A helical minibinder against a bacterial HD-GYP domain

A protein surface that mixes greasy side chains with polar ones poses two problems at once: a binder must cover the first kind and still leave the second with partners, either water or its own polar groups. The site on this bacterial HD-GYP domain-containing protein is such a surface, made of helices rich in isoleucine and valine and of loops that carry charged and aromatic residues.

Target sequence: MEDSIEAISLVTEARDAYTAGHQRKVSKLAVALAEEMGFPKDRVEGIKISALIHDVGKINLPVEILSKPGKLSEIEFNLIKNHSQIGHDILKKIDFPWPIAEIVLQHHEKINGSGYPGGLKGDEILLEAKIICVADVVEAMSSHRPYRPALGIEKALEEISQNKGTLYDPEVVDTCFKLFKEKSFKFES

The starting binder has two helices joined by a short loop: SMRRARWIFRLFDTLIEYLREQIEEYRNAGDDEDVAFAAYILERLEFLKDQFREDLEEALREEEEQ

Computed backbone of the complex, before any changes:
């Protein structure tokens, strides 16, 4: 059963060759964060599944937007931002034991209200979504440099540190530092 | 568990239906590349759903033999 969710996760990423395995890696870090923060096992399972499918709303973005050279227009960028809402609308039809559709909706919200789609602030954002937000940023920044992983991780950690308490939840940021600096966490292929 | 299996099937079916709707929209718009890619993803999902069904059926048969 778990292999089926991971397979769905991989198939939904097929449009972007640079991000194959992105959701699986985000899930690994999100699970590690939740476990270190003391979440019960059932709640950790919900975070795992949410992270594995958090970008499902990208499954049908137009190819010309995904493959476009150069910078996107404001309109094109707004289409990409809709993936959180699209993912929510797909997933809300399913009676999950966890609030997966809401977690996916919120995974780009920032604690100062500058995120999307709702502009939610602080405790309006589900803690699970705050965890996935940090894991998503860290994975995205660290995996684009195949010959410089250590420099990629250091840059990602700098981002979440500089924006701790403004964009990212302070406890999640501190836990993320602990995992990488003290617990030797590594993204595994 | 049968409860976990039910929401996994519904996840497959929901994604498949969403893609079928999007393929129709792309076809009506003449976006042939988007049609081809969405159809590829749909085919992969249908294959994975059939594999999941077969795995579940095998697990249920093994329980009956105990």
């Amino acid at each position: 059963m778990e292999d089926s969710i991971e397979a769905i996760s991989l198939v939904t990423e097929a449009r972007d060759a640079y991000t194959a395995g992105h959701q699986r890696k985000v899930s690994k870090l999100a699970v590690a964060l939740a476990e270190e923060m003391g979440f019960p096992k059932d709640r950790v399972e919900g975070i795992k599944i949410s992270a594995l499918i958090h970008d499902v709303g990208k499954i049908n973005l137009p190819v010309e937007i995904l493959s476009k050279p150069g910078k996107l227009s404001e309109i094109e960028f707004n289409l990409i931002k809709n993936h959180s809402q699209i993912g929510h609308d797909i997933l809300k039809k399913i009676d999950f034991p966890w609030p997966i559709a809401e977690i996916v909706l919120q995974h780009h919200e920032k604690i100062n209200g500058s995120g999307y789609p709702g502009g939610l602030k602080g405790d309006e954002i589900l803690l699970e979504a705050k965890i996935i937000c940090v894991a998503d940023v860290v994975e995205a920044m660290s995996s684009h440099r195949p010959y410089r992983p250590a420099l990629g991780i250091e840059k990602a950690l700098e981002e979440i540190s500089q924006n701790k308490g403004t964009l990212y939840d302070p406890e999640v940021v501190d836990t993320c530092f602990k995992l990488f600096k003290e617990k030797s966490f590594k993204f595994e292929s | 568990s049968m409860r976990r299996a039910r929401w996994i099937f519904r996840l497959f079916d929901t994604l498949i239906e969403y893609l079928r709707e999007q393929i129709e929209e792309y076809r009506n718009a003449g976006d042939d590349e988007d049609v081809a890619f969405a159809a590829y993803i749909l085919e992969r999902l249908e294959f994975l759903k059939d594999q999941f069904r077969e795995d579940l059926e095998e697990a249920l048969r093994e329980e009956e033999e105990q």

Every structure and every effect on binding described here is computed, a model's presumably reasonable guess, and none has been measured. Each variant is compared with the parent, the best design so far. Mutations always refer to the binder.

The first variant carries A5D, R10K and D34N. In the parent, A5 grazes target M1 and R10 rests on target I94, while D34 forms a salt bridge with target R15 but lies near the like charge of target E64. These mutations are expected to leave affinity about intact. K10 still covers I94, and N34 hydrogen bonds to both R15 and E64, so losing the bridge may be offset by relieving the repulsion.

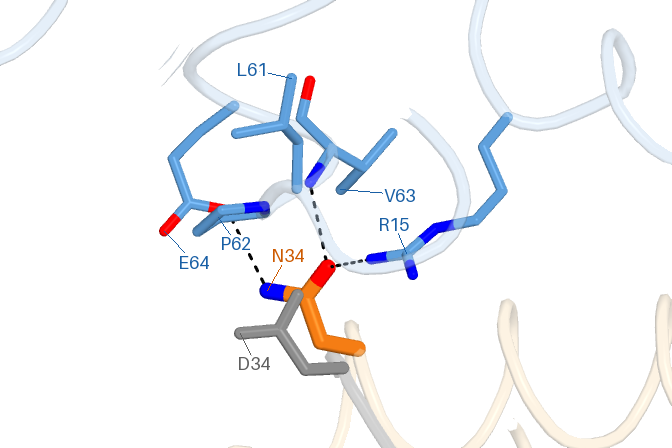
D34N beside target R15, P62, V63 and E64, with the old side chain gray, the new one orange and target residues blue. The close-ups each come from a single predicted structure, whose polar contacts are dashed; the description keeps to bonds found in a majority of the models.

Next come L11R, T14V and F37V. L11 sits against target I8 and I94, T14 against target I90 and I94, and F37 against target A14, R15 and V63. This combination is predicted to weaken the interaction greatly, and the model finds no convincing placement for the binder. Burying an arginine between isoleucines is a likely cause, although the smaller V37 may contribute.

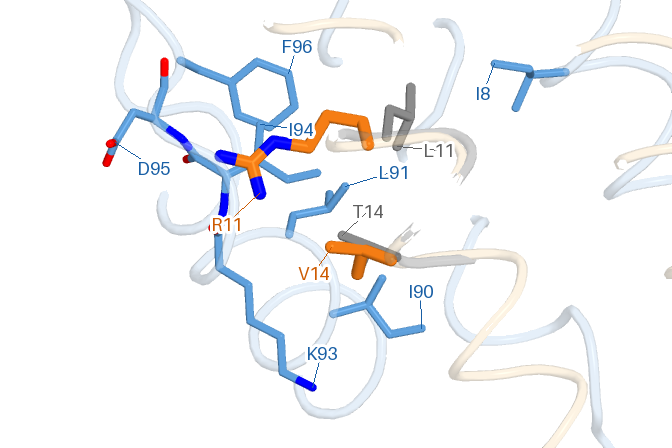
L11R and T14V, laid onto the parent's pose, near target I8, I90 and I94.

W7M, I8T and T14V all alter the first helix. W7 spans target I5, I49, F96, P97 and W98, binder I8 touches target M1 and I5, and T14 meets target I90 and I94. The mutations make predicted binding little different. M7 retains F96, P97 and W98, T8 makes only glancing contact, and V14 adds target K93. A flexible methionine apparently covers enough of the tryptophan's patch.

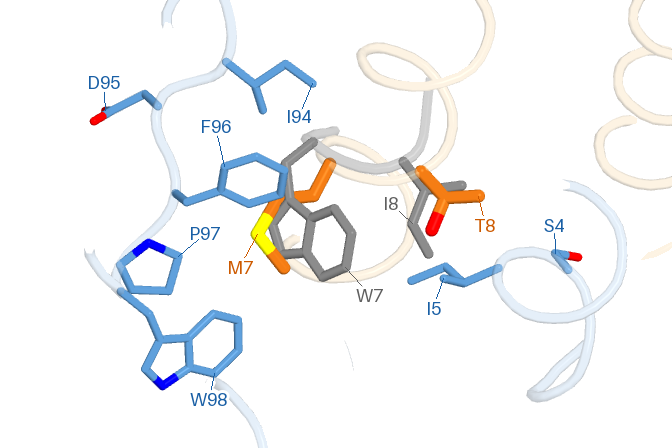
W7M and I8T near target I5, F96, P97 and W98.

R4H, F12V and D34Y replace the salt bridge from R4 to target E45, the packing of F12 on target S4 and I8, and the bridge from D34 to target R15. Should the binder carry them, its computed affinity will hold roughly steady. H4 hydrogen bonds to E45, V12 still reaches I8, and Y34 lies against R15 while bonding to the backbone of target I59. Each old partner is largely served in a new way, which may explain the tolerance.

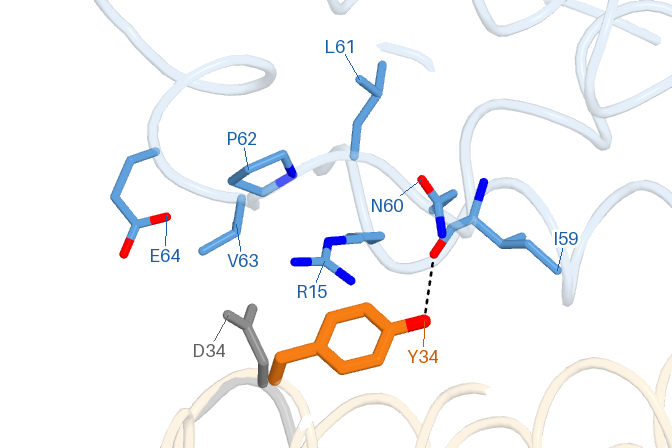
D34Y near target R15, I59 and P62.

Another variant combines Y26S, L48Y and L56H. Y26 hydrogen bonds to target N60, L48 rests on target A7, and L56 only brushes target M1. Affinity is expected to stay about the same. S26 and H56 make no lasting contact, while Y48 covers target A7 and V11. Either the bonds from Y26 are worth little or the added packing compensates.

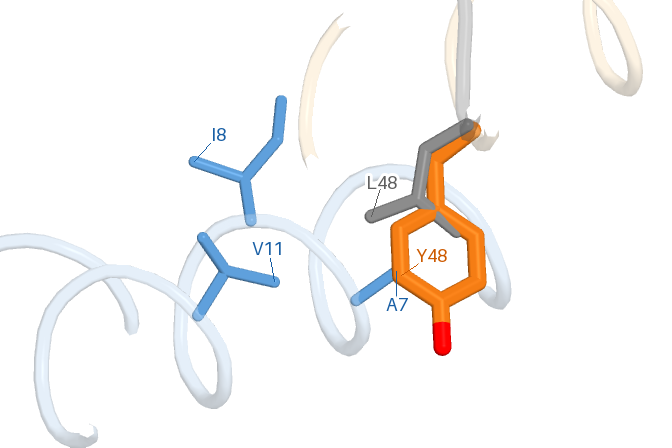
L48Y beside target A7, I8 and V11.

F12Y, Q22Y and A38Q enlarge F12, which lies on target S4 and I8, Q22, which hydrogen bonds to target N60, and A38, which grazes target R15. The modelled effect is a weaker interaction. Y12 gains a hydrogen bond to S4, and Q38 bonds to R15 and the target I59 backbone, but Y22 merely packs against N60 and binder Y26 loses its bond to that residue's backbone. New hydrogen bonds need not pay, since their groups must first give up water.

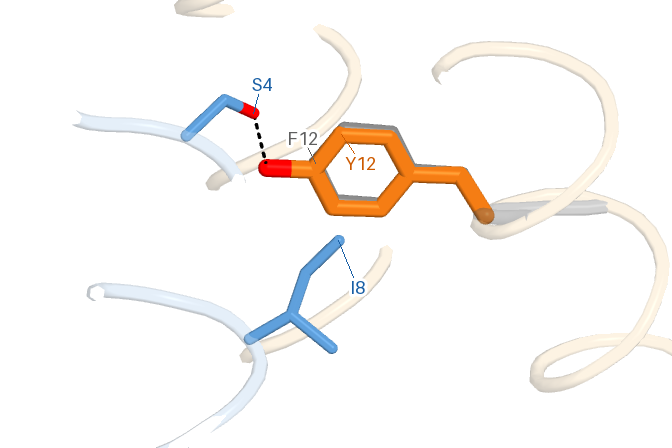
F12Y beside target S4 and I8.

In the variant with I8T, R10I and L11M, the old side chains touch target M1 and I5, target I94, and target I8 and I94, respectively. These changes make predicted binding much weaker. T8 barely reaches the target and I10 stays on I94, while M11 extends to target I53 and F96. Its longer contact list does not explain the loss. Since I8T was tolerated earlier, suspicion falls on positions 10 and 11.

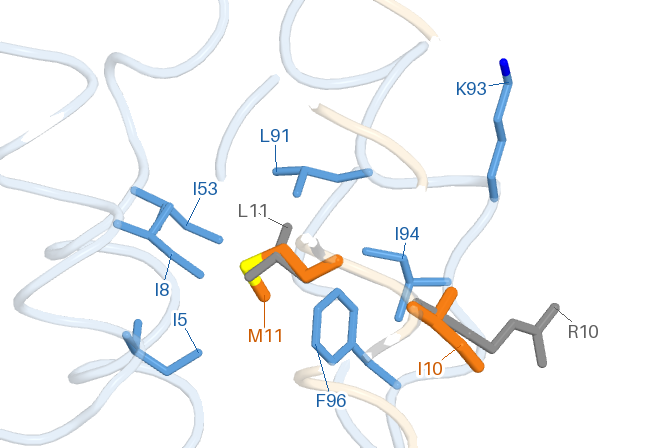
L11M and R10I near target I8, I53, I94 and F96.

A5V, L11I and T14I put branched hydrophobic residues where A5 skims target M1, L11 meets target I8 and I94, and T14 meets target I90 and I94. With them, computed affinity falls sharply. V5 makes no lasting contact, whereas I11 adds target F96 and I14 adds target K93. Again the contacts give no clear reason. Isoleucine branches closer to the backbone than leucine, so shape may matter at position 11 as much as greasiness.

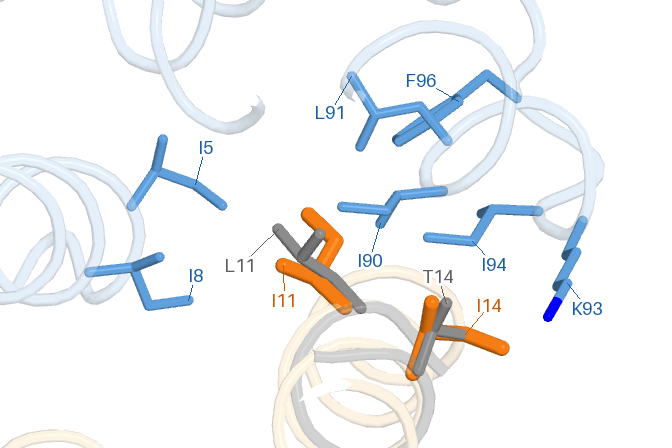
L11I and T14I near target I8, I90, K93, I94 and F96.

R4E, R10N and F52I remove the arginine paired with target E45, the arginine on target I94 and a ring touching target M1. They are expected to lower affinity. E4 now faces the like charge of E45, N10 stays on I94, and I52 only brushes target S4. Repulsion is a plausible contributor.

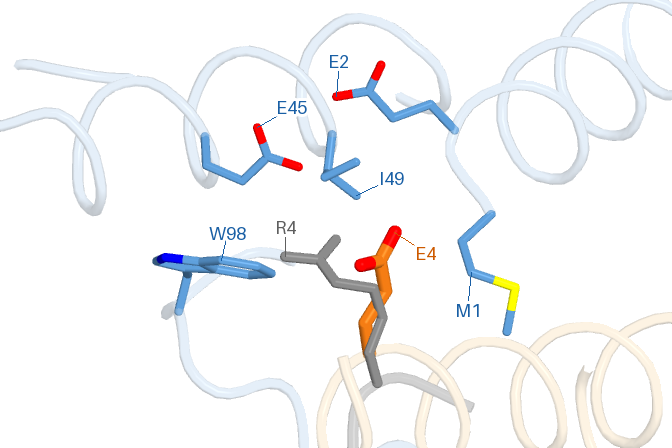
R4E near target M1 and E45.

R4L, R10E and E33A replace the same arginines, beside target E45 and I94, along with E33, which grazes target V63. The prediction is again a weakened interaction. L4 touches target M1 but offers E45 no partner, E10 remains on I94, and A33 loses contact. Because histidine at 4 and lysine at 10 were tolerated, this end of the binder seems to prefer hydrogen bond donors that can carry positive charge.

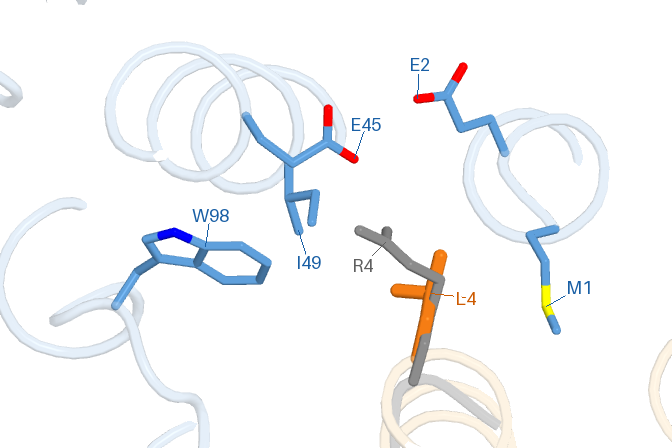
R4L near target M1 and E45.

D31Y, D34S and I41Q lie in the loop and second helix. D31 has no lasting contact, D34 sits between target R15 and E64, and I41 packs against target V11 and I59. Together they make predicted binding stronger, and this variant becomes the parent. Y31 lies on target P62 and E64, S34 and the binder D32 backbone hydrogen bond to E64, and Q41 bonds to the V11 backbone. Removing acids near E64 while supplying donors probably helps, although D34N gave no gain in its own variant and no single mutation can be credited.

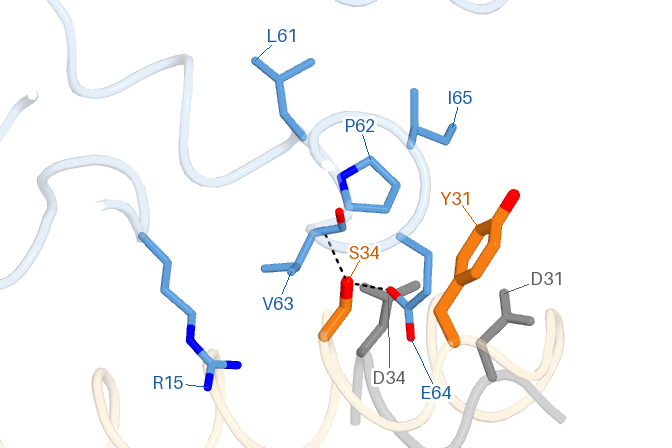
D34S and D31Y near target R15, P62, V63 and E64.

On this new parent come S1L, Q22M and L45N. S1 brushes target M1, Q22 now only skims target I59 and N60, and L45 packs against target I8 and V11. Should the binder carry these mutations, its modelled affinity will drop steeply. L1 remains marginal and M22 rests on N60. N45 loses I8 and bonds to the V11 backbone, while binder Q41 loses its own bond there. Trading hydrophobic cover for a competing amide may be costly.

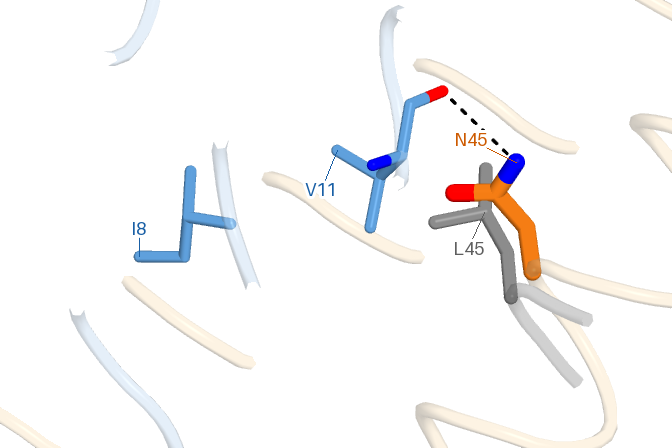
L45N beside target I8 and V11.

L15Q, Q22L and F37A follow. L15 lightly touches target I8, T12, V56, I59 and I90, Q22 lies near target N60, and F37 covers target R15 and V63. The set is expected to lower affinity greatly. Q15 presses on V56, L22 meets N60, and A37 scarcely reaches R15. An amide in greasy surroundings and the gap left by a lost ring could both be responsible.

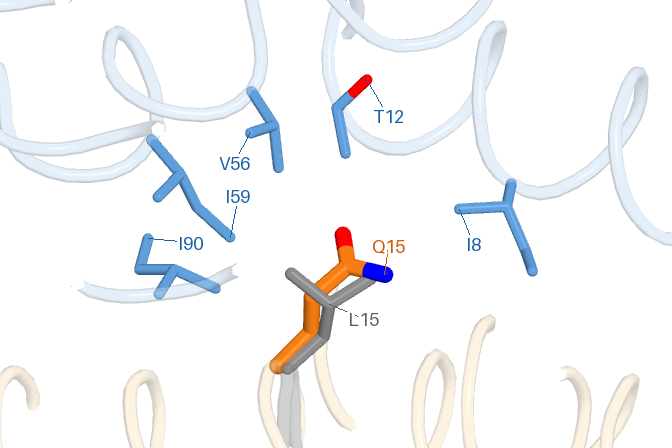
L15Q among target I8, T12, V56, I59 and I90.

With T14V, Y26F and Y40W, the old residues are a threonine on target I90, a tyrosine that touches target P62 and bonds to the backbone of target I59 and N60, and a tyrosine without lasting contact. The interaction is predicted to strengthen, and this variant takes over as parent. V14 packs against target I90, K93 and I94, F26 lies across target N60, L61 and P62, and W40 just brushes target V11. Shedding hydroxyls may allow better nonpolar packing, though T14V appeared earlier without a net gain.

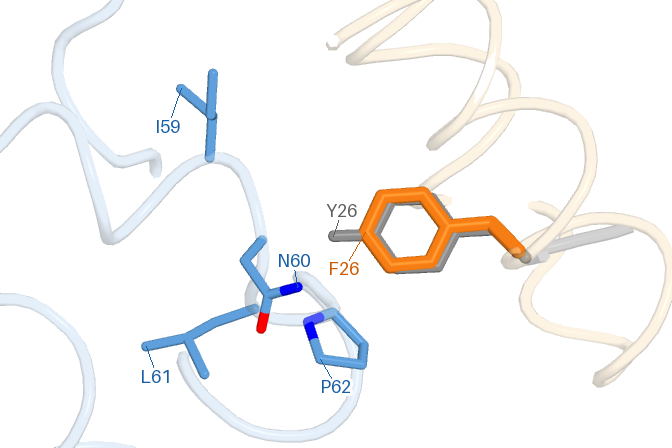
Y26F near target I59, N60, L61 and P62.

The next mutations are D32L, Q41M and L45D. The D32 backbone bonds to target E64, Q41 bonds to the target V11 backbone, and L45 covers target I8, V11 and T12. The changes make computed binding weaker. L32 keeps the backbone bond, but M41 shifts to target R15 and I59, and D45 retains only V11. The lost hydrogen bond and a carboxylate against valine are both likely costs.

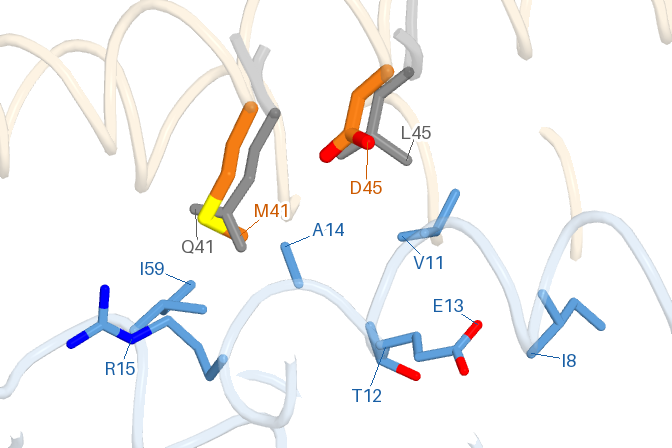
Q41M and L45D near target I8, V11, T12, R15 and I59.

W7I, Y18L and S34W alter the tryptophan on the patch around target F96, a tyrosine that covers target I59 and I90 and bonds to N60, and the serine bonded to target V63 and E64. Predicted affinity falls a long way. I7 loses target I5, I49, P97 and W98 and moves toward M1, I94 and D95. L18 keeps only I90, and W34 packs without the serine's hydrogen bonds. The damage may be spread along the whole interface.

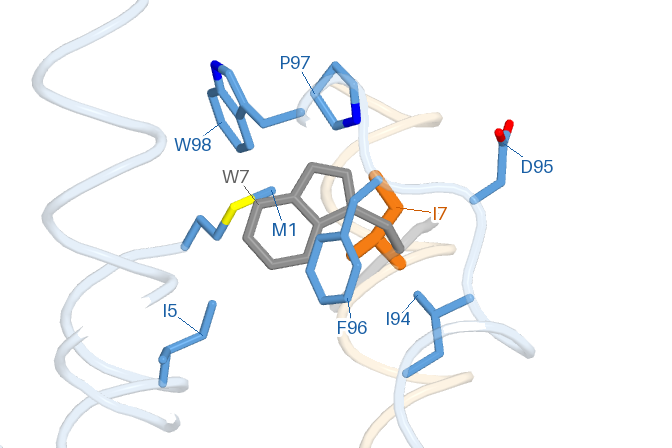
W7I near target I5, I94, D95, F96, P97 and W98.

Q22D, Y31P and L45M change Q22, again bonded to target N60, Y31 on target P62 and E64, and L45 on target I8, V11 and T12. They are expected to lower affinity greatly. D22 forms a salt bridge with target R15, P31 loses P62, and M45 loses T12. Binder F26 also leaves target N60, L61 and P62, suggesting that the new bridge cannot repay the disruption along this loop.

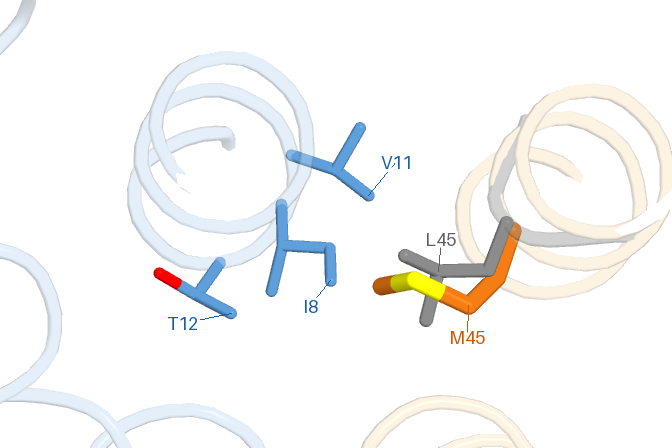
L45M beside target I8, V11 and T12.

The best design therefore carries T14V, Y26F, D31Y, D34S, Y40W and I41Q. It is predicted to bind far better than the starting binder, with a confidently modelled interface: SMRRARWIFRLFDVLIEYLREQIEEFRNAGYDESVAFAAWQLERLEFLKDQFREDLEEALREEEEQ

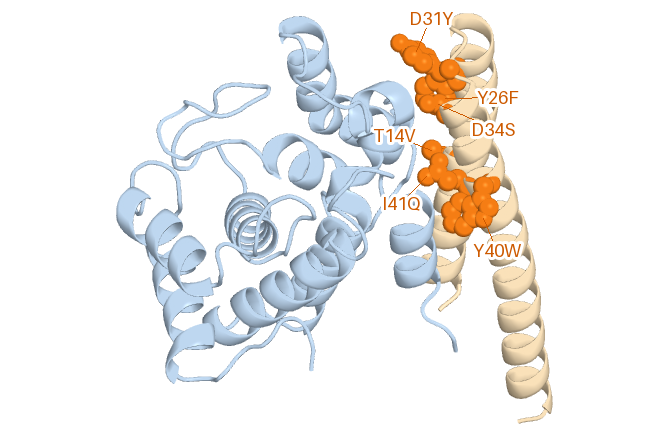
The final complex, with the target pale blue, the binder pale orange and side chains that differ from the start shown as orange spheres.

Because mutations came in groups, what this target wants must be inferred. The predictions favor a hydrophobic center, with binder L11 against target I8 and I94, V14 against target I90 and I94, leucine at 15, and L45 over target I8 and V11. Position 7 suits tryptophan or methionine on target F96, P97 and W98, and F37 is best kept over target R15 and V63. Around target N60 and P62, they favor aromatic rings at 18, 26 and 31 and glutamine at 22. The polar partners they favor are a donor at 4 for target E45, a basic residue at 10, serine at 34 for target V63 and E64, and glutamine at 41 for the target V11 backbone.

The predictions argue against acids facing target E45 or E64, polar groups at 11, 15 or 45, and shrinking F37. Every variant that replaced L11, Q22 or L45 fared worse, even when the substitute was chemically similar or made new contacts.